# A minibinder against the bacterial dehydratase FabZ

How can a small helical protein cover exposed hydrocarbon while satisfying the polar groups around it? This site on FabZ, the 3-hydroxyacyl-[acyl-carrier-protein] dehydratase of bacterial fatty acid synthesis, mixes nonpolar side chains on a helix and neighboring strands with loops that offer backbone hydrogen bonds.

Target sequence: MDVQLPIEAKDIQKLIPHRYPFLQLDRITAFEPMKTLTAIKNVSINEPQFQGHFPDLPVMPGVLIIEAMAQACGTLAILSEGGRKENEFFFFAGIDEARFKRQVIPGDQLVFEVELLTSRRGIGKFNAVAKVDGQVAVEAIIMCAKRVV

Starting binder, 63 residues: GNEEAKERLAEASKEIGKRYLSPGFPEAFKNMSFRTLFELFKPLLARYPEYRELVEEVEKALQ

In silico complex, binder last:
């Protein structure tokens, strides 16, 4: 099955249900079915997580980087299944081995590289890495679960 | 004590997380250490006036 790359934000919305302001992925740039996916997010100063006057240094929260990594994992799973099915609900099921290695700030581009490790009974386990300028910023093992409503 | 601060941090993280995170996040984070949970949420919590005292208190506890 041929996937046209890159997948732009408007078409990511056909794959996962996230919408403004929850959708974190701007573009999918690489995909290997049942194996790997690469996605990007540009971090901009006007995003809602940077609200307020204090502290002076805006830092992308690690929890939102993890959320974006989970969205990339879900996208890998959905694309590998040939697209999203009606009434499928996809959710964050667990995180292991989370490590934060550098701060991420406005002006950075996050590159998410996710790899499917196992898939069993609607639960996928993924290795996930977020990079800036080729350097790892966050890594984690992420579990996502699929449910039909 | 640490247990009170841990409970307060968990509740604050749930409240703020509802604004930003996918459903299921409370279950996904339930087994995180106090330090890891704080590191995940601190930059987000620190931007809201109602959580600044909590952030300062937890930072002192982790020093």
């Amino acid at each position: 099955m041929d996937v046209q790359l890159p997948i732009e934000a408007k078409d990511i919305q056909k794959l996962i249900p996230h919408r403004y302001p929850f959708l974190q992925l701007d573009r999918i740039t690489a995909f290997e079915p049942m194996k790997t996916l690469t996605a990007i997010k540009n971090v901009s100063i006007n995003e809602p997580q940077f609200q307020g006057h204090f502290p002076d240094l805006p830092v992308m929260p690690g929890v939102l980087i993890i959320e974006a990594m989970a969205q990339a994992c879900g996208t890998l799973a959905i694309l590998s299944e040939g697209g999203r099915k009606e009434n499928e609900f996809f959710f964050f099921a667990g995180i292991d081995e989370a490590r934060f290695k550098r701060q991420v700030i406005p002006g950075d581009q996050l590159v998410f590289e996710v790899e499917l490790l196992t898939s069993r009974r609607g639960i996928g386990k993924f290795n996930a890495v977020a990079k800036v300028d080729g350097q790892v910023a966050v890594e984690a093992i992420i579990m996502c679960a699929k449910r039909v409503v | 004590g640490n247990e009170e601060a841990k409970e307060r941090l968990a509740e604050a993280s749930k409240e703020i997380g509802k604004r930003y995170l996918s459903p299921g996040f409370p279950e996904a984070f339930k087994n995180m250490s106090f330090r890891t949970l704080f590191e995940l949420f601190k930059p987000l919590l620190a931007r809201y006036p109602e959580y600044r005292e909590l952030v300062e208190e937890v930072e002192k506890a982790l020093q």

All structures here are models, and every effect on binding is predicted from them rather than measured. Each round makes substitutions in the running best binder and is compared with it.

## The target helix and adjoining loops

Round 1 tests S22H+P43F. Binder S22 hydrogen-bonds to target H18 and E67, while P43 rests on target V59 and P61. The pair is predicted to compromise affinity severely. No reliable pose emerges, and either larger ring could be crowding the interface.

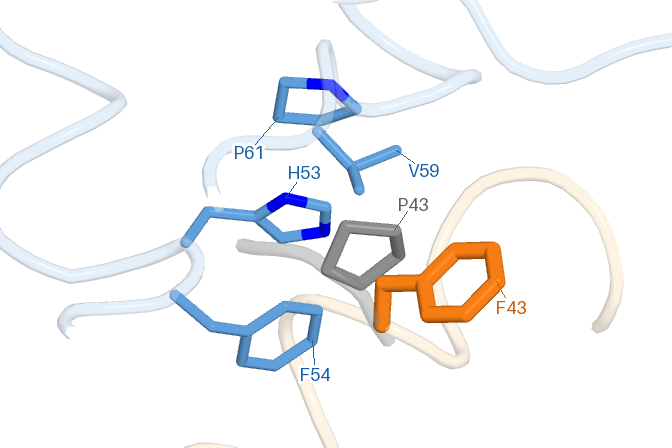
P43F near target V59 and P61, with the old side chain gray, the new one orange and target residues blue. Only one of the repeated predictions is pictured each time, with dashes for its possible hydrogen bonds; the description keeps to bonds found in a majority of the models.

Round 2 tests K18S+L21K. Binder K18 grazes target F22, and L21 lies against target V63 and E67. The complex is likely much looser than with the running best. The model cannot place it confidently. A charge beside target V63 may be costly, though neither substitution is isolated.

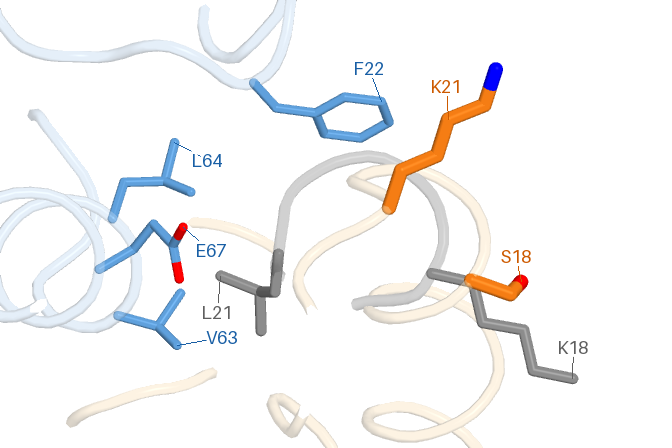
K18S+L21K overlaid on the earlier pose, near target F22, V63 and E67.

Round 3 tests Y20T+A28M+R52Y. Binder Y20 covers target P48, Q49 and L64, A28 meets target F92 and G94, and R52 hydrogen-bonds to the backbone of target F54. When these are introduced, predicted binding declines sharply. With three regions altered and no dependable pose, the cause is unresolved.

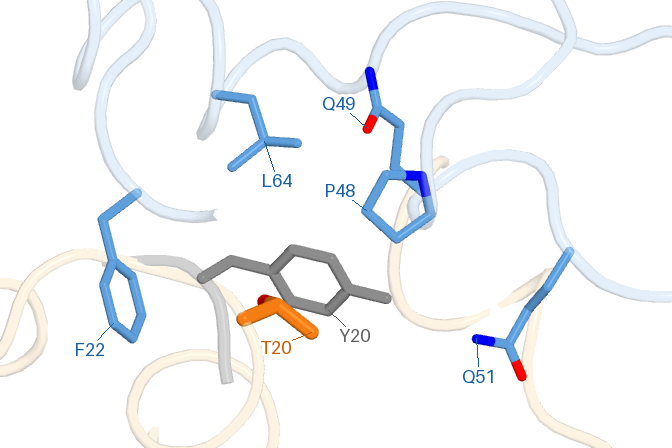
Y20T overlaid on the earlier pose, near target P48, Q49 and L64.

Round 4 tests P43D alone, replacing the proline that rests on target V59 and P61. The substitution greatly boosts predicted affinity and joins the running best. D43 touches the same residues. Elsewhere, binder E39 reaches target F100 and R47 adds a backbone hydrogen bond to target Q51, while S22 loses its backbone bond to target E67. Removing proline may let the binder's third helix settle more favorably, but the local contacts do not explain the gain.

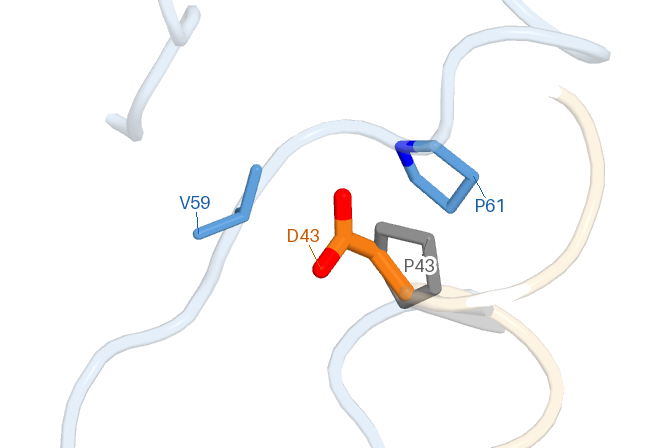
P43D beside target V59 and P61.

## The target loops and strand edge

Round 5 tests L21V+L40M+R47Q. Binder L21 contacts target V63 and E67, and L40 contacts target V63, I66 and F100. R47 hydrogen-bonds to the backbone of target F50, Q51, G52 and P55. The complex is likely looser than with the running best. M40 preserves the leucine's contacts, but V21 and Q47 only skim the target, so either shortened side chain could be responsible.

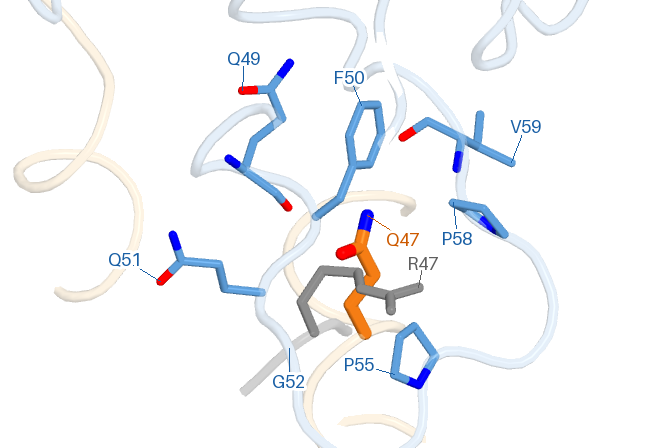
R47Q beside target F50, Q51, G52 and P55.

Round 6 tests A28N+F41Y+L44I. Binder A28 touches target F92 and A93, F41 touches target V63, and L44 touches target Q49 and P61. With these substitutions, modelled binding falls steeply. The pose is uncertain, though added polarity beside nonpolar surfaces is one possible cause.

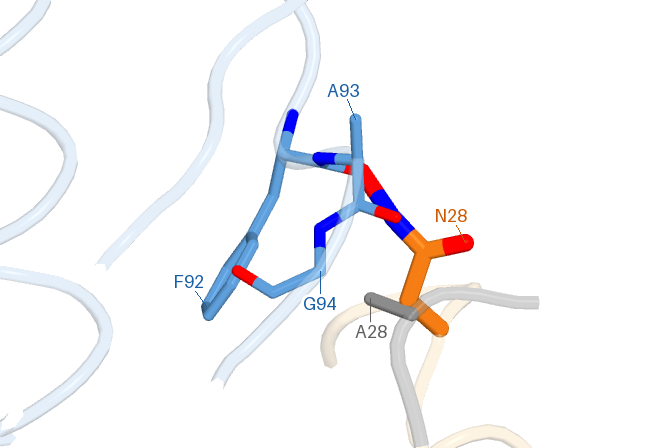
A28N beside target F92, A93 and G94.

Round 7 tests R47Q alone, at the arginine bonded to the backbone of the target's F50–P55 loop. It strongly compromises predicted affinity. Q47 brushes the loop without hydrogen bonding, probably because glutamine lacks the reach and multiple donors that let arginine engage several carbonyls. The penalty exceeds that of round 5, for reasons the contacts leave unclear.

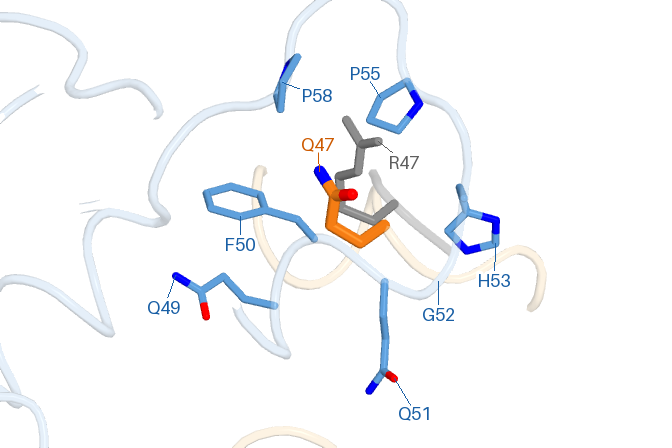
R47Q beside target F50, Q51, G52, H53 and P55.

Round 8 tests K18L+T36V+L44M. Binder K18 and T36 lightly touch target F22 and A98, respectively, while L44 sits against target Q49 and P61. The complex is likely far looser than with the running best. No trustworthy pose results. L44 has the most substantial contact of the three, making its replacement a suspect.

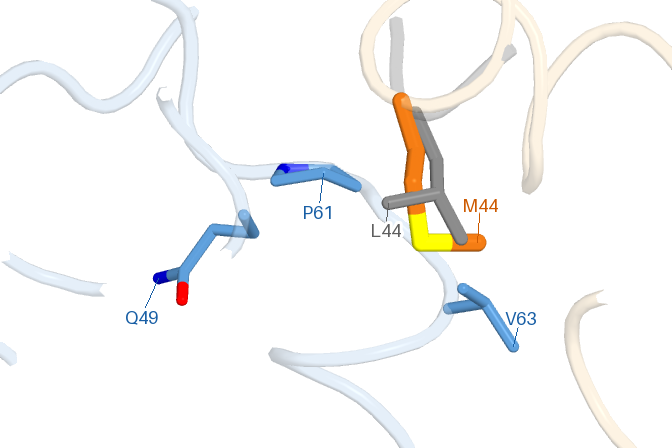
L44M overlaid on the earlier pose, near target Q49, P61 and V63.

Round 9 tests R52W. Binder R52 lies against target F54 and hydrogen-bonds to its backbone. When tryptophan is introduced, predicted binding declines. W52 keeps the contact but loses the hydrogen bond, suggesting that aromatic surface does not replace a flexible donor here.

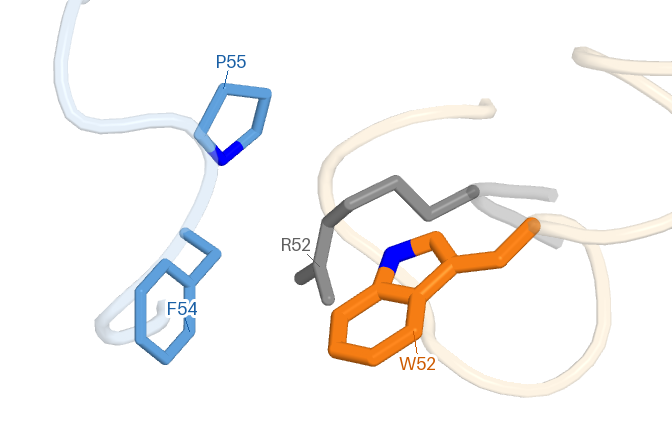
R52W beside target F54 and P55.

## The nonpolar patch and its borders

Round 10 tests F29Y+L40A. Binder F29 contacts target V63, F92 and I95. L40 contacts target V63, I66 and F100, with a backbone hydrogen bond to V63. The pair boosts predicted affinity and is carried forward. Y29 loses target I95 and A40 loses target I66, but new backbone bonds join binder A40 to target G62 and binder A28 to target I95. The smaller alanine may allow a closer approach, although its contribution is not isolated.

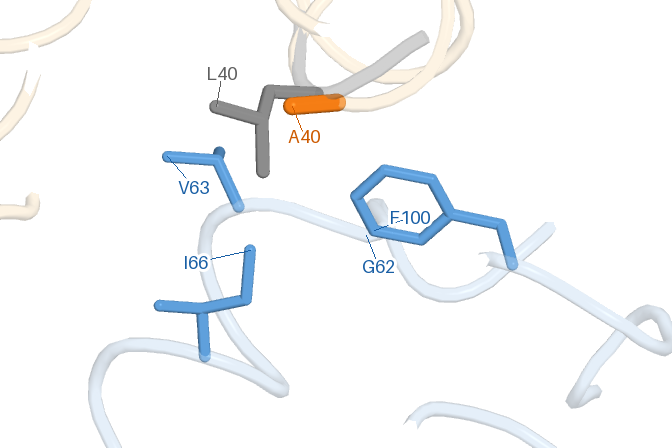
L40A beside target G62, V63, I66 and F100.

Round 11 tests E27V+L44V. Binder E27 has no persistent target contact, while L44 meets target Q49 and P61. The complex is likely much looser than with the running best. Its geometry is unreliable. Valine may fit poorly at position 44, and two β-branched residues could also destabilize the binder's helices.

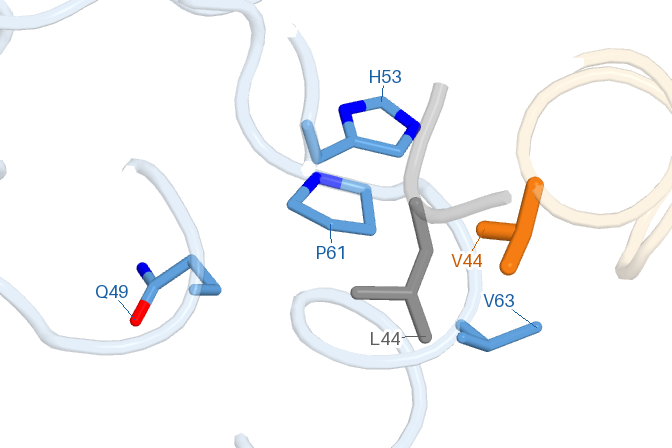
L44V near target Q49, P61 and V63.

Round 12 tests F25M+Y29F+E39D. Binder F25 makes no lasting target contact, Y29 touches target V63 and F92, and E39 touches target F100. With these substitutions, predicted binding improves, and all three enter the running best. M25 reaches target I66, E67 and F92, while the restored F29 covers target V63, I66, I95 and F100. D39 stays against target F100, and binder A28 loses its backbone bond to target I95. Flexible methionine and a ring without a hydroxyl may fill this patch more completely, but the credit belongs to the set.

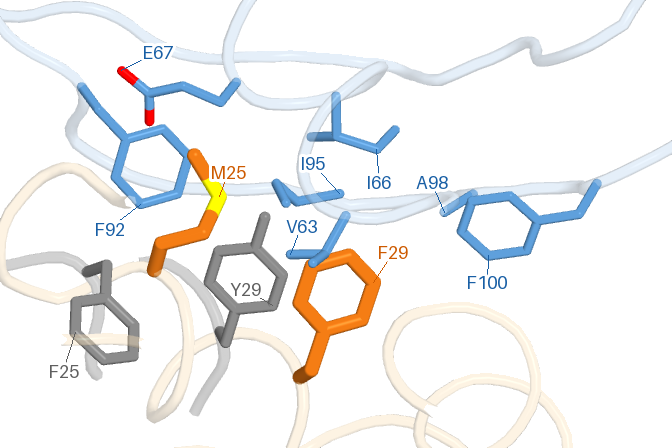
F25M+Y29F among target V63, I66, E67, F92, I95 and F100.

## Around target V63, L64 and the loop rim

Round 13 tests L21H+A46I+R52M. Binder L21 nestles against target V63, L64 and E67, A46 meets target P55, and R52 now only grazes target F54. The combination is expected to compromise affinity heavily. The model finds no convincing pose. Polar histidine may suit target V63 and L64 poorly, but the other substitutions could contribute.

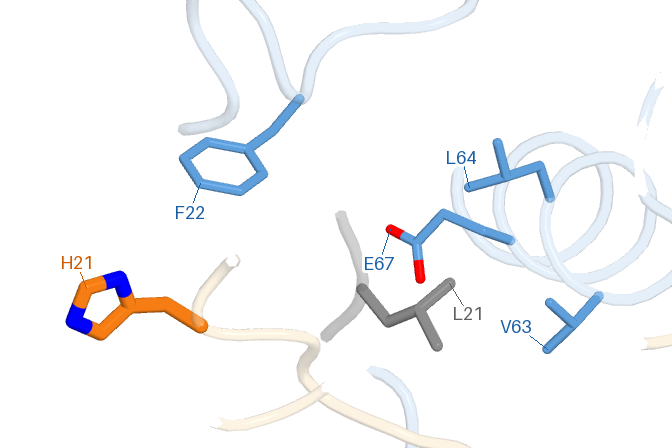
L21H overlaid on the earlier pose, near target V63, L64 and E67.

Round 14 tests Y20F+F41A+R52K. Binder Y20 covers target P48, Q49 and L64, F41 contacts target V63, and R52 skims target F54. The complex is likely far looser than with the running best. F20 retains the tyrosine's contacts, whereas A41 hardly reaches the target and K52 loses regular contact. Binder A40 also leaves target V63, and F29 leaves target F100. Losing the ring at position 41 may undermine this nonpolar cluster.

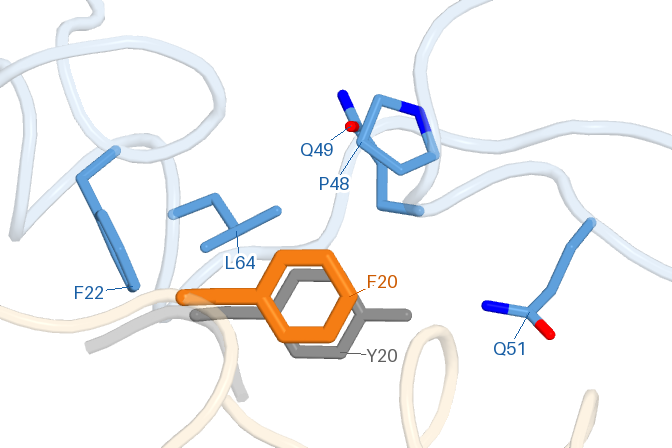
Y20F beside target P48, Q49 and L64.

Round 15 tests L21F+A46I. Binder L21 contacts target V63, L64 and E67, and A46 contacts target P55. When both are introduced, computed binding drops sharply. The new side chains keep those partners, but binder Y20 loses target P48, and both F29 and D39 lose target F100. Extra bulk at either position may displace the binder.

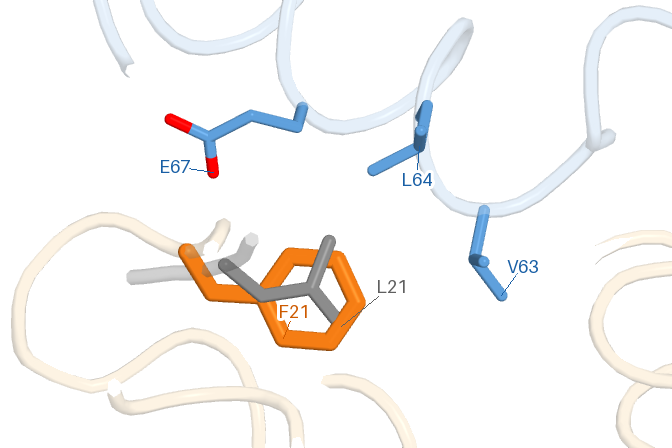
L21F beside target V63, L64 and E67.

Round 16 tests Y20M+S22A+A28Q. Binder Y20 lies over target P48, Q49 and L64, S22 hydrogen-bonds to target E67, and A28 touches target F92. The set severely compromises predicted affinity. No clear pose remains, and the lost ring, lost hydroxyl and larger residue at position 28 are all plausible causes.

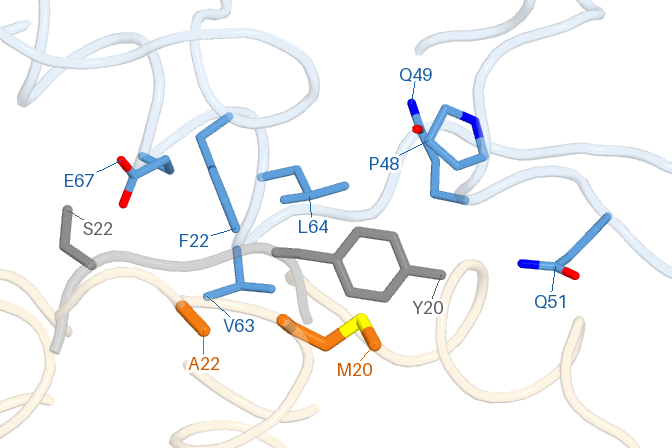
Y20M+S22A overlaid on the earlier pose, near target P48, Q49, L64 and E67.

Round 17 tests Y20A+L21D+A46V. Binder Y20 and L21 together cover target P48, Q49, V63, L64 and E67, while A46 meets target P55. The complex is likely much looser than with the running best. Its placement is uncertain, but the substitutions remove nonpolar cover and may bring an acid close to target E67.

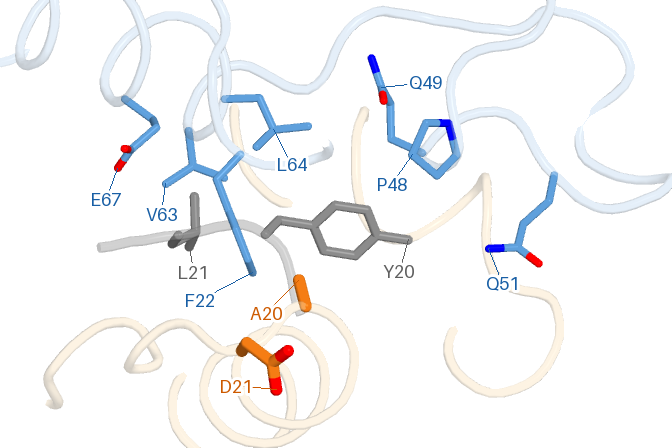
Y20A+L21D overlaid on the earlier pose, near target P48, V63, L64 and E67.

Round 18 tests L44F, replacing a leucine that now rests on target P61. When it is introduced, predicted binding declines steeply. F44 reaches target Q49, P61, V63 and L64, but binder Y20, M25 and F29 lose target L64, I66 and F100, respectively. The ring seems to gain its contacts by wedging its neighbors away.

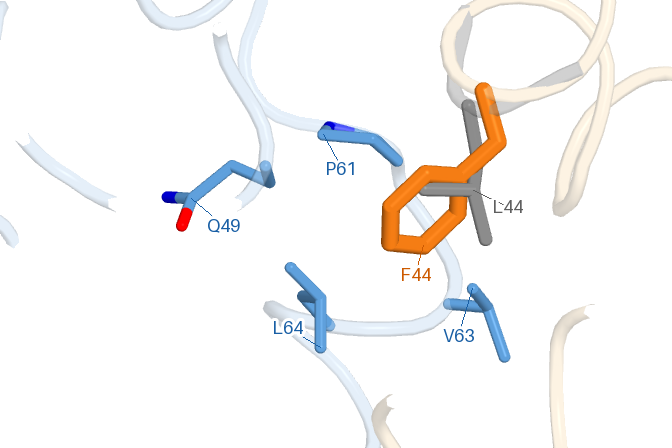
L44F among target Q49, P61, V63 and L64.

## The whole interface

The best design overall comes from round 12. It carries F25M+E39D+L40A+P43D and is predicted to bind far better than the start, with a confidently modelled interface.

Final binder: GNEEAKERLAEASKEIGKRYLSPGMPEAFKNMSFRTLFDAFKDLLARYPEYRELVEEVEKALQ

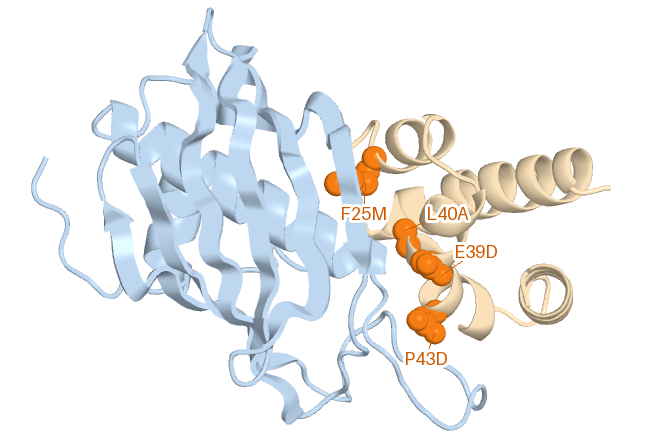
The final complex, with the target pale blue, the binder pale orange and side chains that differ from the start as orange spheres.

The predictions favor close nonpolar cover over target V63, L64, I66, F92, I95 and F100, supplied by binder Y20, L21, M25, F29 and F41. A small A40 accompanies backbone bonds to target G62 and V63, and the hydroxyl of S22 engages target E67. These preferences come from combined substitutions and remain tentative.

Single substitutions give firmer guidance. They favor arginine at binder position 47 for the target's F50–P55 backbone, aspartate over proline at 43, leucine over phenylalanine at 44, and arginine over tryptophan at 52. The predictions also caution against charge at binder position 21 and extra bulk at 21, 28 or 46, although those changes are only tested in company. A larger side chain is a poor trade here when it costs its neighbors their contacts.